Student: The target is a YceI-like lipid/polyisoprenoid-binding protein from Actinomycetota: MSIVADTSAAVIPSGTWSIDPSHSTVEFQIKHLGLATVKGRAPVVAGSIEGGPQPSIEGTVAVSSITTFDETRDGHLQSPDFFDAERYPELRFVSTGVEIQGDTLVVQGDLTIKGVTRPVELRGVFAGTGIDPWGNERIGIELAGTIDRNEFGVSWNAPLPGGGFLLPDVVQLSASFSAVKAA

The starting minibinder is: QNVNYDDLLPGAQAIYDLFRQMLRERGYTEEEIRNIDLDENEEIRRLFRAYMRQHGYSELIIIFM

Structure prediction before any mutation:
Amino acid sequence: MSIVADTSAAVIPSGTWSIDPSHSTVEFQIKHLGLATVKGRAPVVAGSIEGGPQPSIEGTVAVSSITTFDETRDGHLQSPDFFDAERYPELRFVSTGVEIQGDTLVVQGDLTIKGVTRPVELRGVFAGTGIDPWGNERIGIELAGTIDRNEFGVSWNAPLPGGGFLLPDVVQLSASFSAVKAA
Amino acid sequence: QNVNYDDLLPGAQAIYDLFRQMLRERGYTEEEIRNIDLDENEEIRRLFRAYMRQHGYSELIIIFM
């Protein structure tokens, strides 16, 4: 009797898969004060997934496309206090390793925010393959993880009346990718 | 939200107290207050932001509510 790992360890099908910005989103959450969550999202404006035995994932988000659904807050996020969008208009992720551990897709990669690159680990699932209504082959990937915003120089905070600070350091991240097989 | 008040820092406790005060003034029961998810109720969020302004909070703090 053997305990054998799934022989389909390379889950992402071979080929180059172009990320579809209309169906691919990065989200973030800042849970603060025990009372409220600030949620933000942006489309993945460019990127690709390589499948097969050495898979890779990369993606780019335009900082100008980030919304938290509050125009004043979004303006503050564009400023030098946060993303400094005039100088650093893009967020970038480039995988350094993609593998399956059990049912979990584990992605190591370099995340660049505000000109600072740090390794991060994202975990999630290969959500499957399919043919869309237009006949295109598609794959789906869901990933999540956390970062400490101070490591990227996104360290603005505000003291609260009565003590303490407004924002925590840890930001929850998630990404949902839909990608179409390149011709 | 299901908030553990005793785990909050004093500044956060003050904001939570203000939130409950506003809701009591508007006739919400304690059970309703415990179950309100500010993240899912834009009308209450908007009312609370106005209430915070009336109580002297800065716009930089308010925009994160």

Where does it sit?

Tutor: Against the target's strands and loop from K31 to K39, the helical stretch around R73 and H76, and a largely hydrophobic loop from W156 to L167. All structures and outcomes here are computed, so real binding may differ.

Student: Any binding penalty from D39T in the binder?

Tutor: None predicted, and no bonus either. This loop position keeps its hydrogen bond to the backbone of target T37, loses the one to that side chain, and trades contact with A36 for K39. D39 stays.

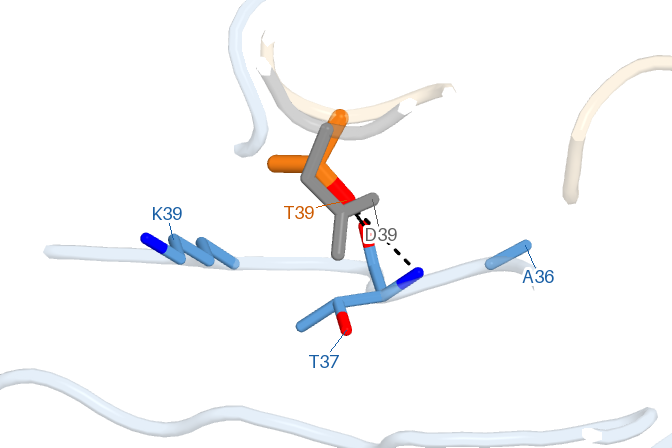
D39T near target A36, T37 and K39, with the old side chain gray, the new one orange and target residues blue. Only one of the repeated predictions is pictured each time, with dashes for its possible hydrogen bonds; a bond that most other predictions lack is treated as absent in the text.

Student: Would D39N tighten or loosen the grip?

Tutor: Neither, the model suggests. Only the bond to target T37's backbone survives, so the negative charge seems dispensable. The starting design remains the current lead.

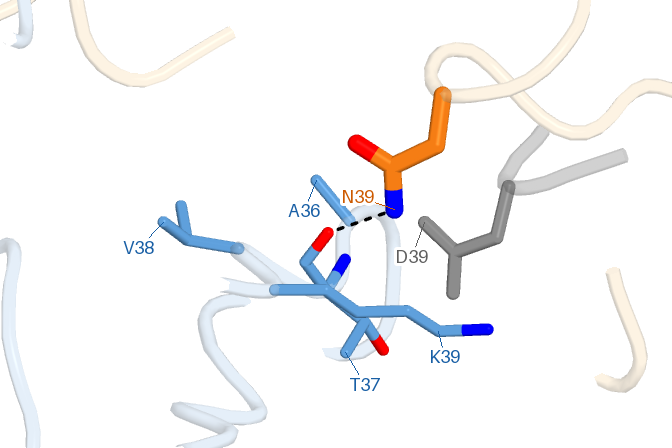
D39N beside target A36 to K39.

Student: What would you expect from I63E?

Tutor: Expect much stronger binding. In the binder's fourth helix, isoleucine lay against target T72 and R73. Glutamate keeps the backbone hydrogen bond to R73, rests against R73 and H76, and hydrogen-bonds to H76. An acid plausibly suits this polar, basic patch better. This becomes the current lead.

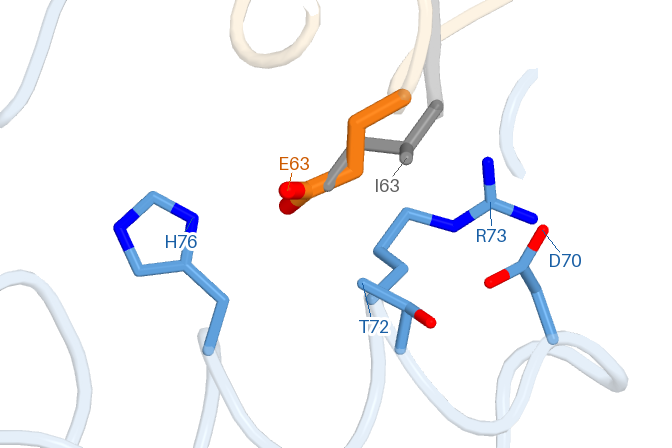
I63E with target D70, T72, R73 and H76.

Student: Does pairing I61L with F64N carry a penalty?

Tutor: Yes, a large predicted one, and the model cannot place the binder reliably. In helix four, I61 touched target L160 and L166, while F64 nestled among V38, R73, F82, W156, L166 and L167. A small polar residue probably suits that greasy pocket poorly, but the edits aren't separated. Neither is kept.

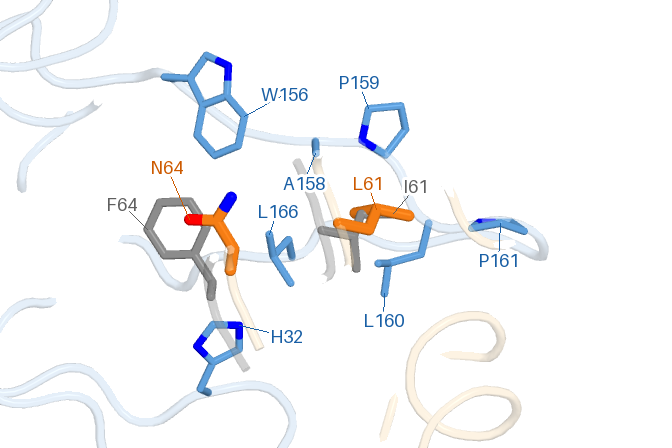
I61L and F64N with target H32, W156, L160 and L166.

Student: Does the next trial, L9T, tighten or loosen the grip?

Tutor: It is predicted to tighten it. Leucine in this binder loop only grazed target G164, whereas threonine settles against it. A shorter side chain may fit better beside the glycine-rich turn. T9 joins the current lead.

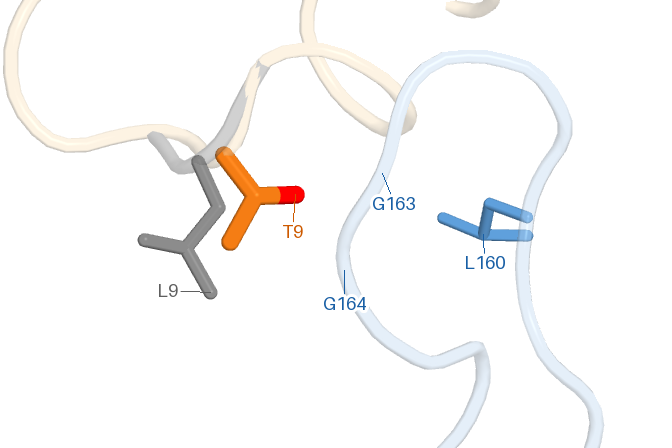
L9T near target L160, G163 and G164.

Student: What should I expect from I15V with F19Y?

Tutor: Expect roughly unchanged binding. In helix one, valine gives up isoleucine's contact with target L160 and only brushes L33 and L35. Tyrosine touches L35 as phenylalanine did. The pair is tolerated but not kept.

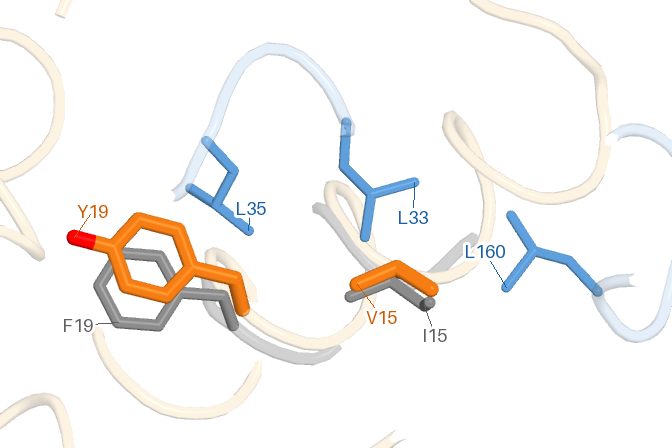
I15V and F19Y with target L33, L35 and L160.

Student: Any penalty from Q1N?

Tutor: No predicted penalty or bonus. The binder's first residue hardly reached target K31, and asparagine has no lasting contact. Q1 stays.

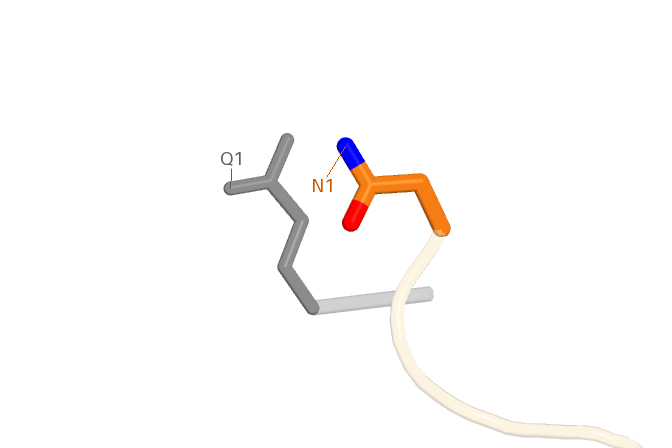
Q1N, with the old binder overlaid on the new pose and no target residue close enough to draw.

Student: Would P10Q with E63H tighten or loosen the hold?

Tutor: Loosen it, by prediction. Position 10, in helix one, skims target G162 and G163 either way. Histidine lies against T72 and R73 and keeps the backbone bond, but loses the bond to H76 along with the negative charge. That is the likelier cause, though not isolated. Both are dropped.

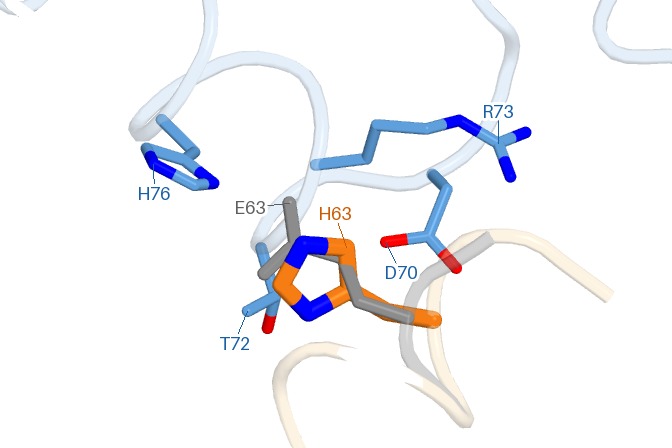
E63H with target D70, T72, R73 and H76.

Student: And if F48Y and E63D are applied together?

Tutor: Expect much weaker binding. Either ring at 48, in helix three, only grazes target L35. Aspartate retains the charge but keeps just the backbone bond to R73, apparently too short to reach H76. Reach may matter as well as charge, although F48Y could contribute. The current lead stands.

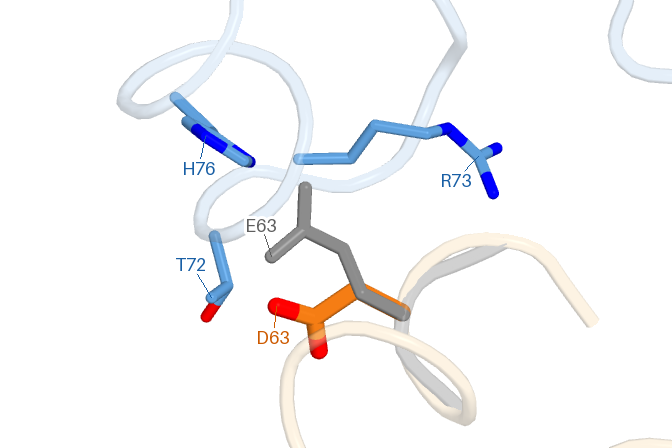
E63D with target T72, R73 and H76.

Student: Is there a cost to P10T with F64Y?

Tutor: Yes, a large one in the prediction. Threonine rests against target G162, which proline only skimmed. Tyrosine keeps phenylalanine's contacts and hydrogen-bonds to target H76, while binder E63 loses H76 and shifts toward T72. The hydroxyl may displace a more valuable interaction, though P10T could share the blame. Neither is kept.

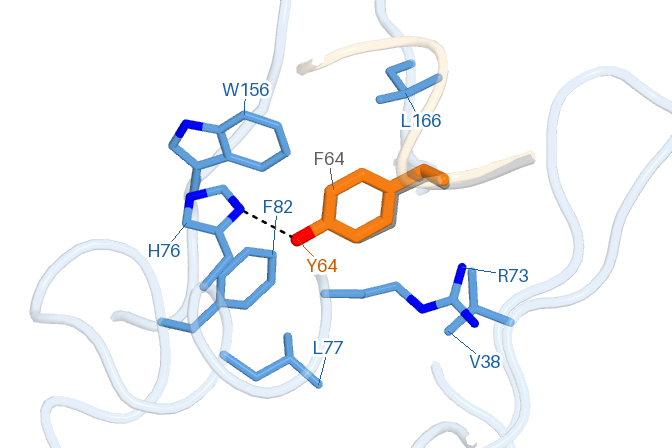
F64Y among target V38, R73, H76, F82, W156 and L166.

Student: Do R45L and F64G tighten or loosen the grip?

Tutor: They are predicted to loosen it greatly. Position 45, in helix three, goes from no lasting contact to brushing target A36. Glycine keeps the backbone bond to target H32 but empties the pocket, and binder I61 slips from L166 to P161. Losing the ring is the probable cause, and both edits are discarded.

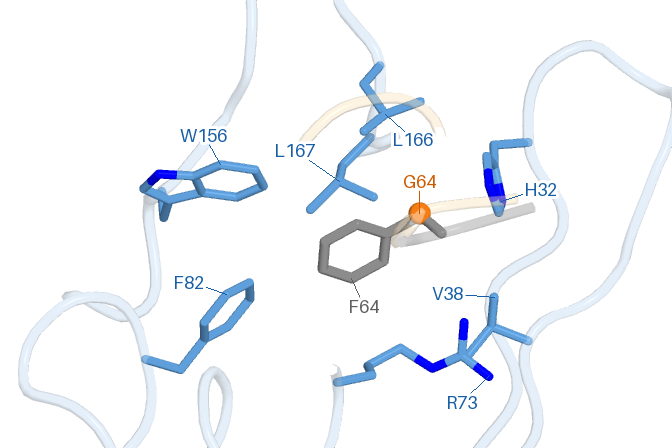
F64G with target H32, R73, F82, W156, L166 and L167.

Student: What would D39N do now, on the current lead?

Tutor: Expect about the same binding. Asparagine still touches target T37 and bonds to its backbone, but loses A36 and the side-chain bond. Binder R45 also comes near the like-charged target R73. D39 stays.

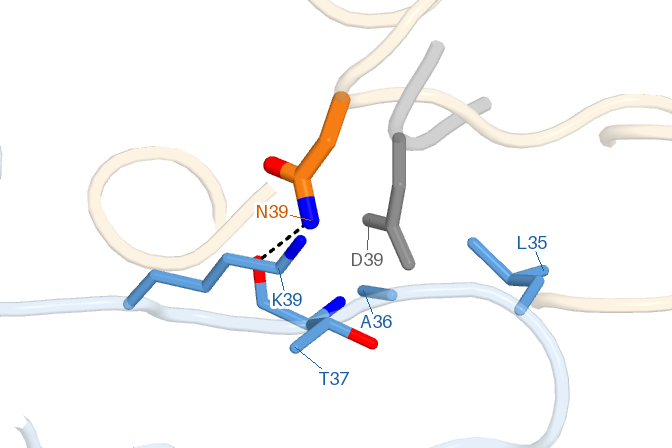
D39N with target L35, A36, T37 and K39.

Student: Any penalty from T9V with L38N?

Tutor: Yes, a heavy predicted penalty. Valine leaves target G164 and only grazes G163. Asparagine, in the binder loop at 38, largely lets go of target L35. Binder I15 also loses L33 and L160, and F19 loses L35. A hydrophobic cluster seems to unravel, though either edit could be responsible. Both are dropped.

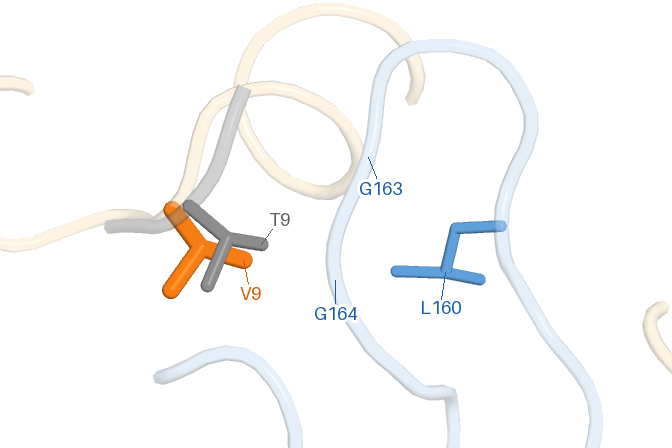
T9V near target L160, G163 and G164.

Student: Would Y16R with L38F tighten or loosen the hold?

Tutor: Tighten it, according to the model. Arginine in helix one gives up tyrosine's contact with target L35 and merely brushes G34. Phenylalanine covers both L35 and A36, where leucine reached only L35. Broader nonpolar contact could explain the gain, but neither edit is tried alone. Both enter the current lead.

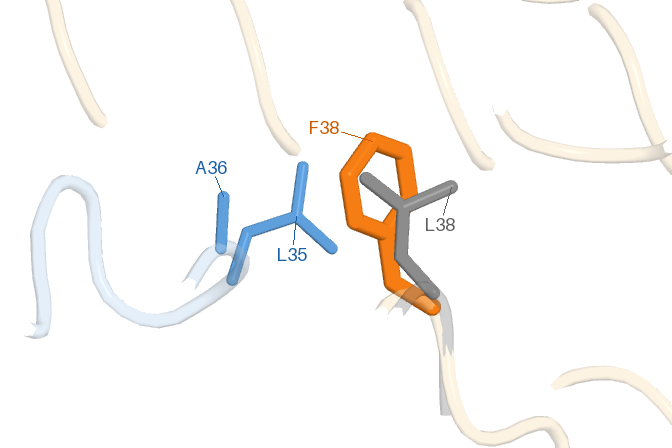
L38F with target L35 and A36.

Student: What would you expect from L60V?

Tutor: Expect little change in binding. Both residues lean on target W156 from helix four, so the smaller one seems sufficient. L60 stays.

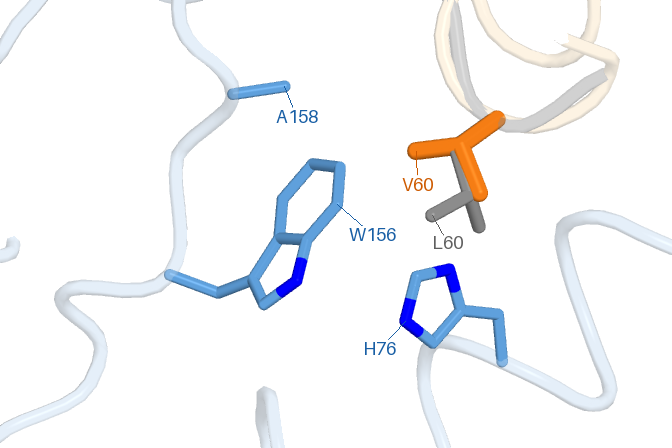
L60V near target H76, W156 and A158.

Student: Does Q1N cost anything on this lead?

Tutor: No, and no gain is predicted. A faint touch on target K31 gives way to faint ones on G34 and L35. It isn't kept.

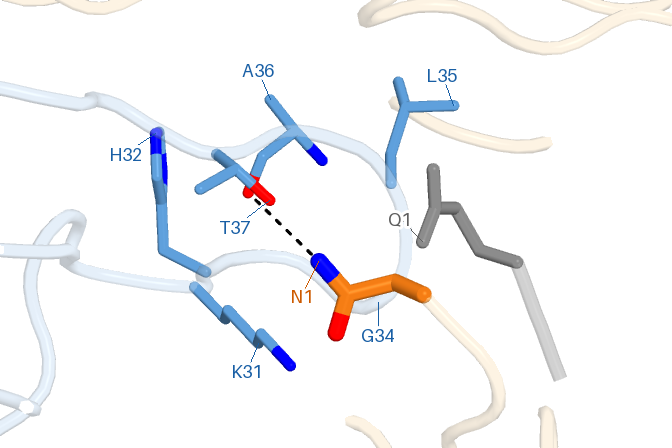
Q1N near target K31, G34 and L35.

Student: Do A12I and F38I tighten or loosen the grip?

Tutor: The prediction is looser. Position 12, in helix one, still touches target L33, and 38 still touches L35 and A36. Binder R16 gains hydrogen bonds to the backbone of L33 and G34, and M65 reaches L35, while V3 loses G34. These contacts don't clearly explain the decline. Neither edit is kept.

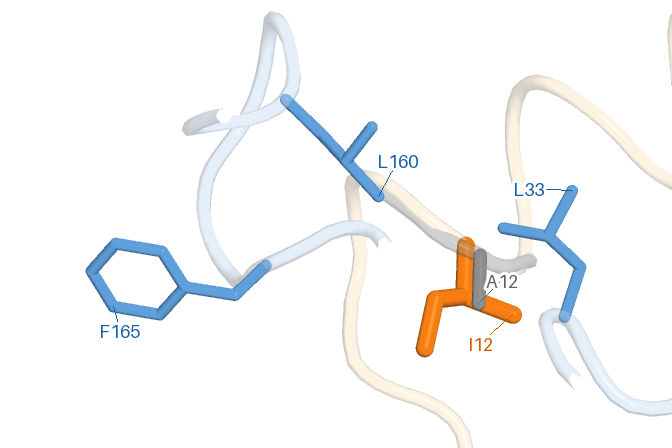
A12I with target L33, L160 and F165.

Student: And what do you expect from Q1L?

Tutor: Expect essentially unchanged binding. Leucine loses the faint contact with target K31 and finds no stable replacement. Q1 stays.

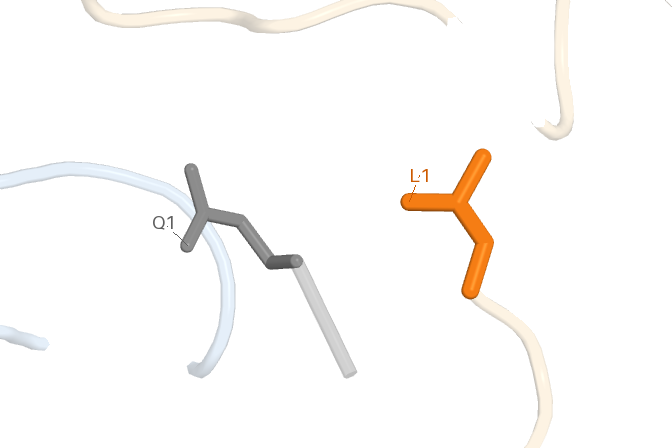
Q1L, with the old binder overlaid on the new pose and no target residue near enough to show.

Student: Which design comes out best overall?

Tutor: The one carrying L9T, Y16R, L38F and I63E, predicted to bind far better than the start, with a confidently modelled interface: QNVNYDDLTPGAQAIRDLFRQMLRERGYTEEEIRNIDFDENEEIRRLFRAYMRQHGYSELIIEFM

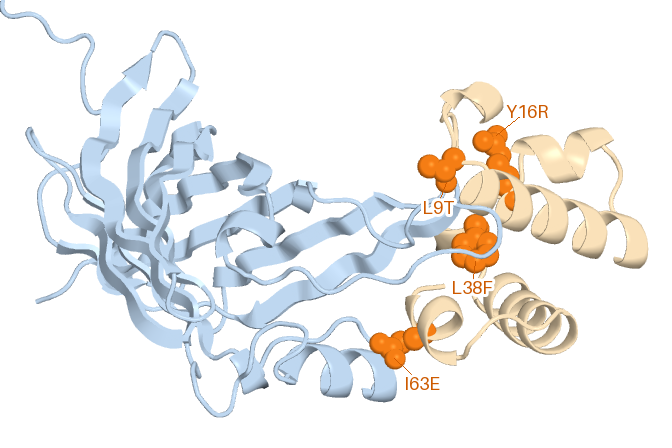
The final complex, with the target pale blue, the binder pale orange and side chains that differ from the start as orange spheres.

Student: So what does this target want from a binder?

Tutor: The predictions favor phenylalanine at binder 64, filling the pocket around target F82, W156, L166 and L167, and glutamate at 63, long enough to bond with H76. They favor nonpolar cover for target L33, L35 and L160 from binder A12, I15, F19, F38 and I61, with F38 arriving alongside R16. Threonine at 9 suits the glycine-rich turn. Position 39 accepts several small polar residues that bond to target T37's backbone, 60 accepts leucine or valine, and position 1 matters little.

They argue against shrinking F64 or adding a hydroxyl to it, replacing E63 with aspartate or histidine, and putting asparagine or isoleucine at 38, though each of those warnings comes from paired edits.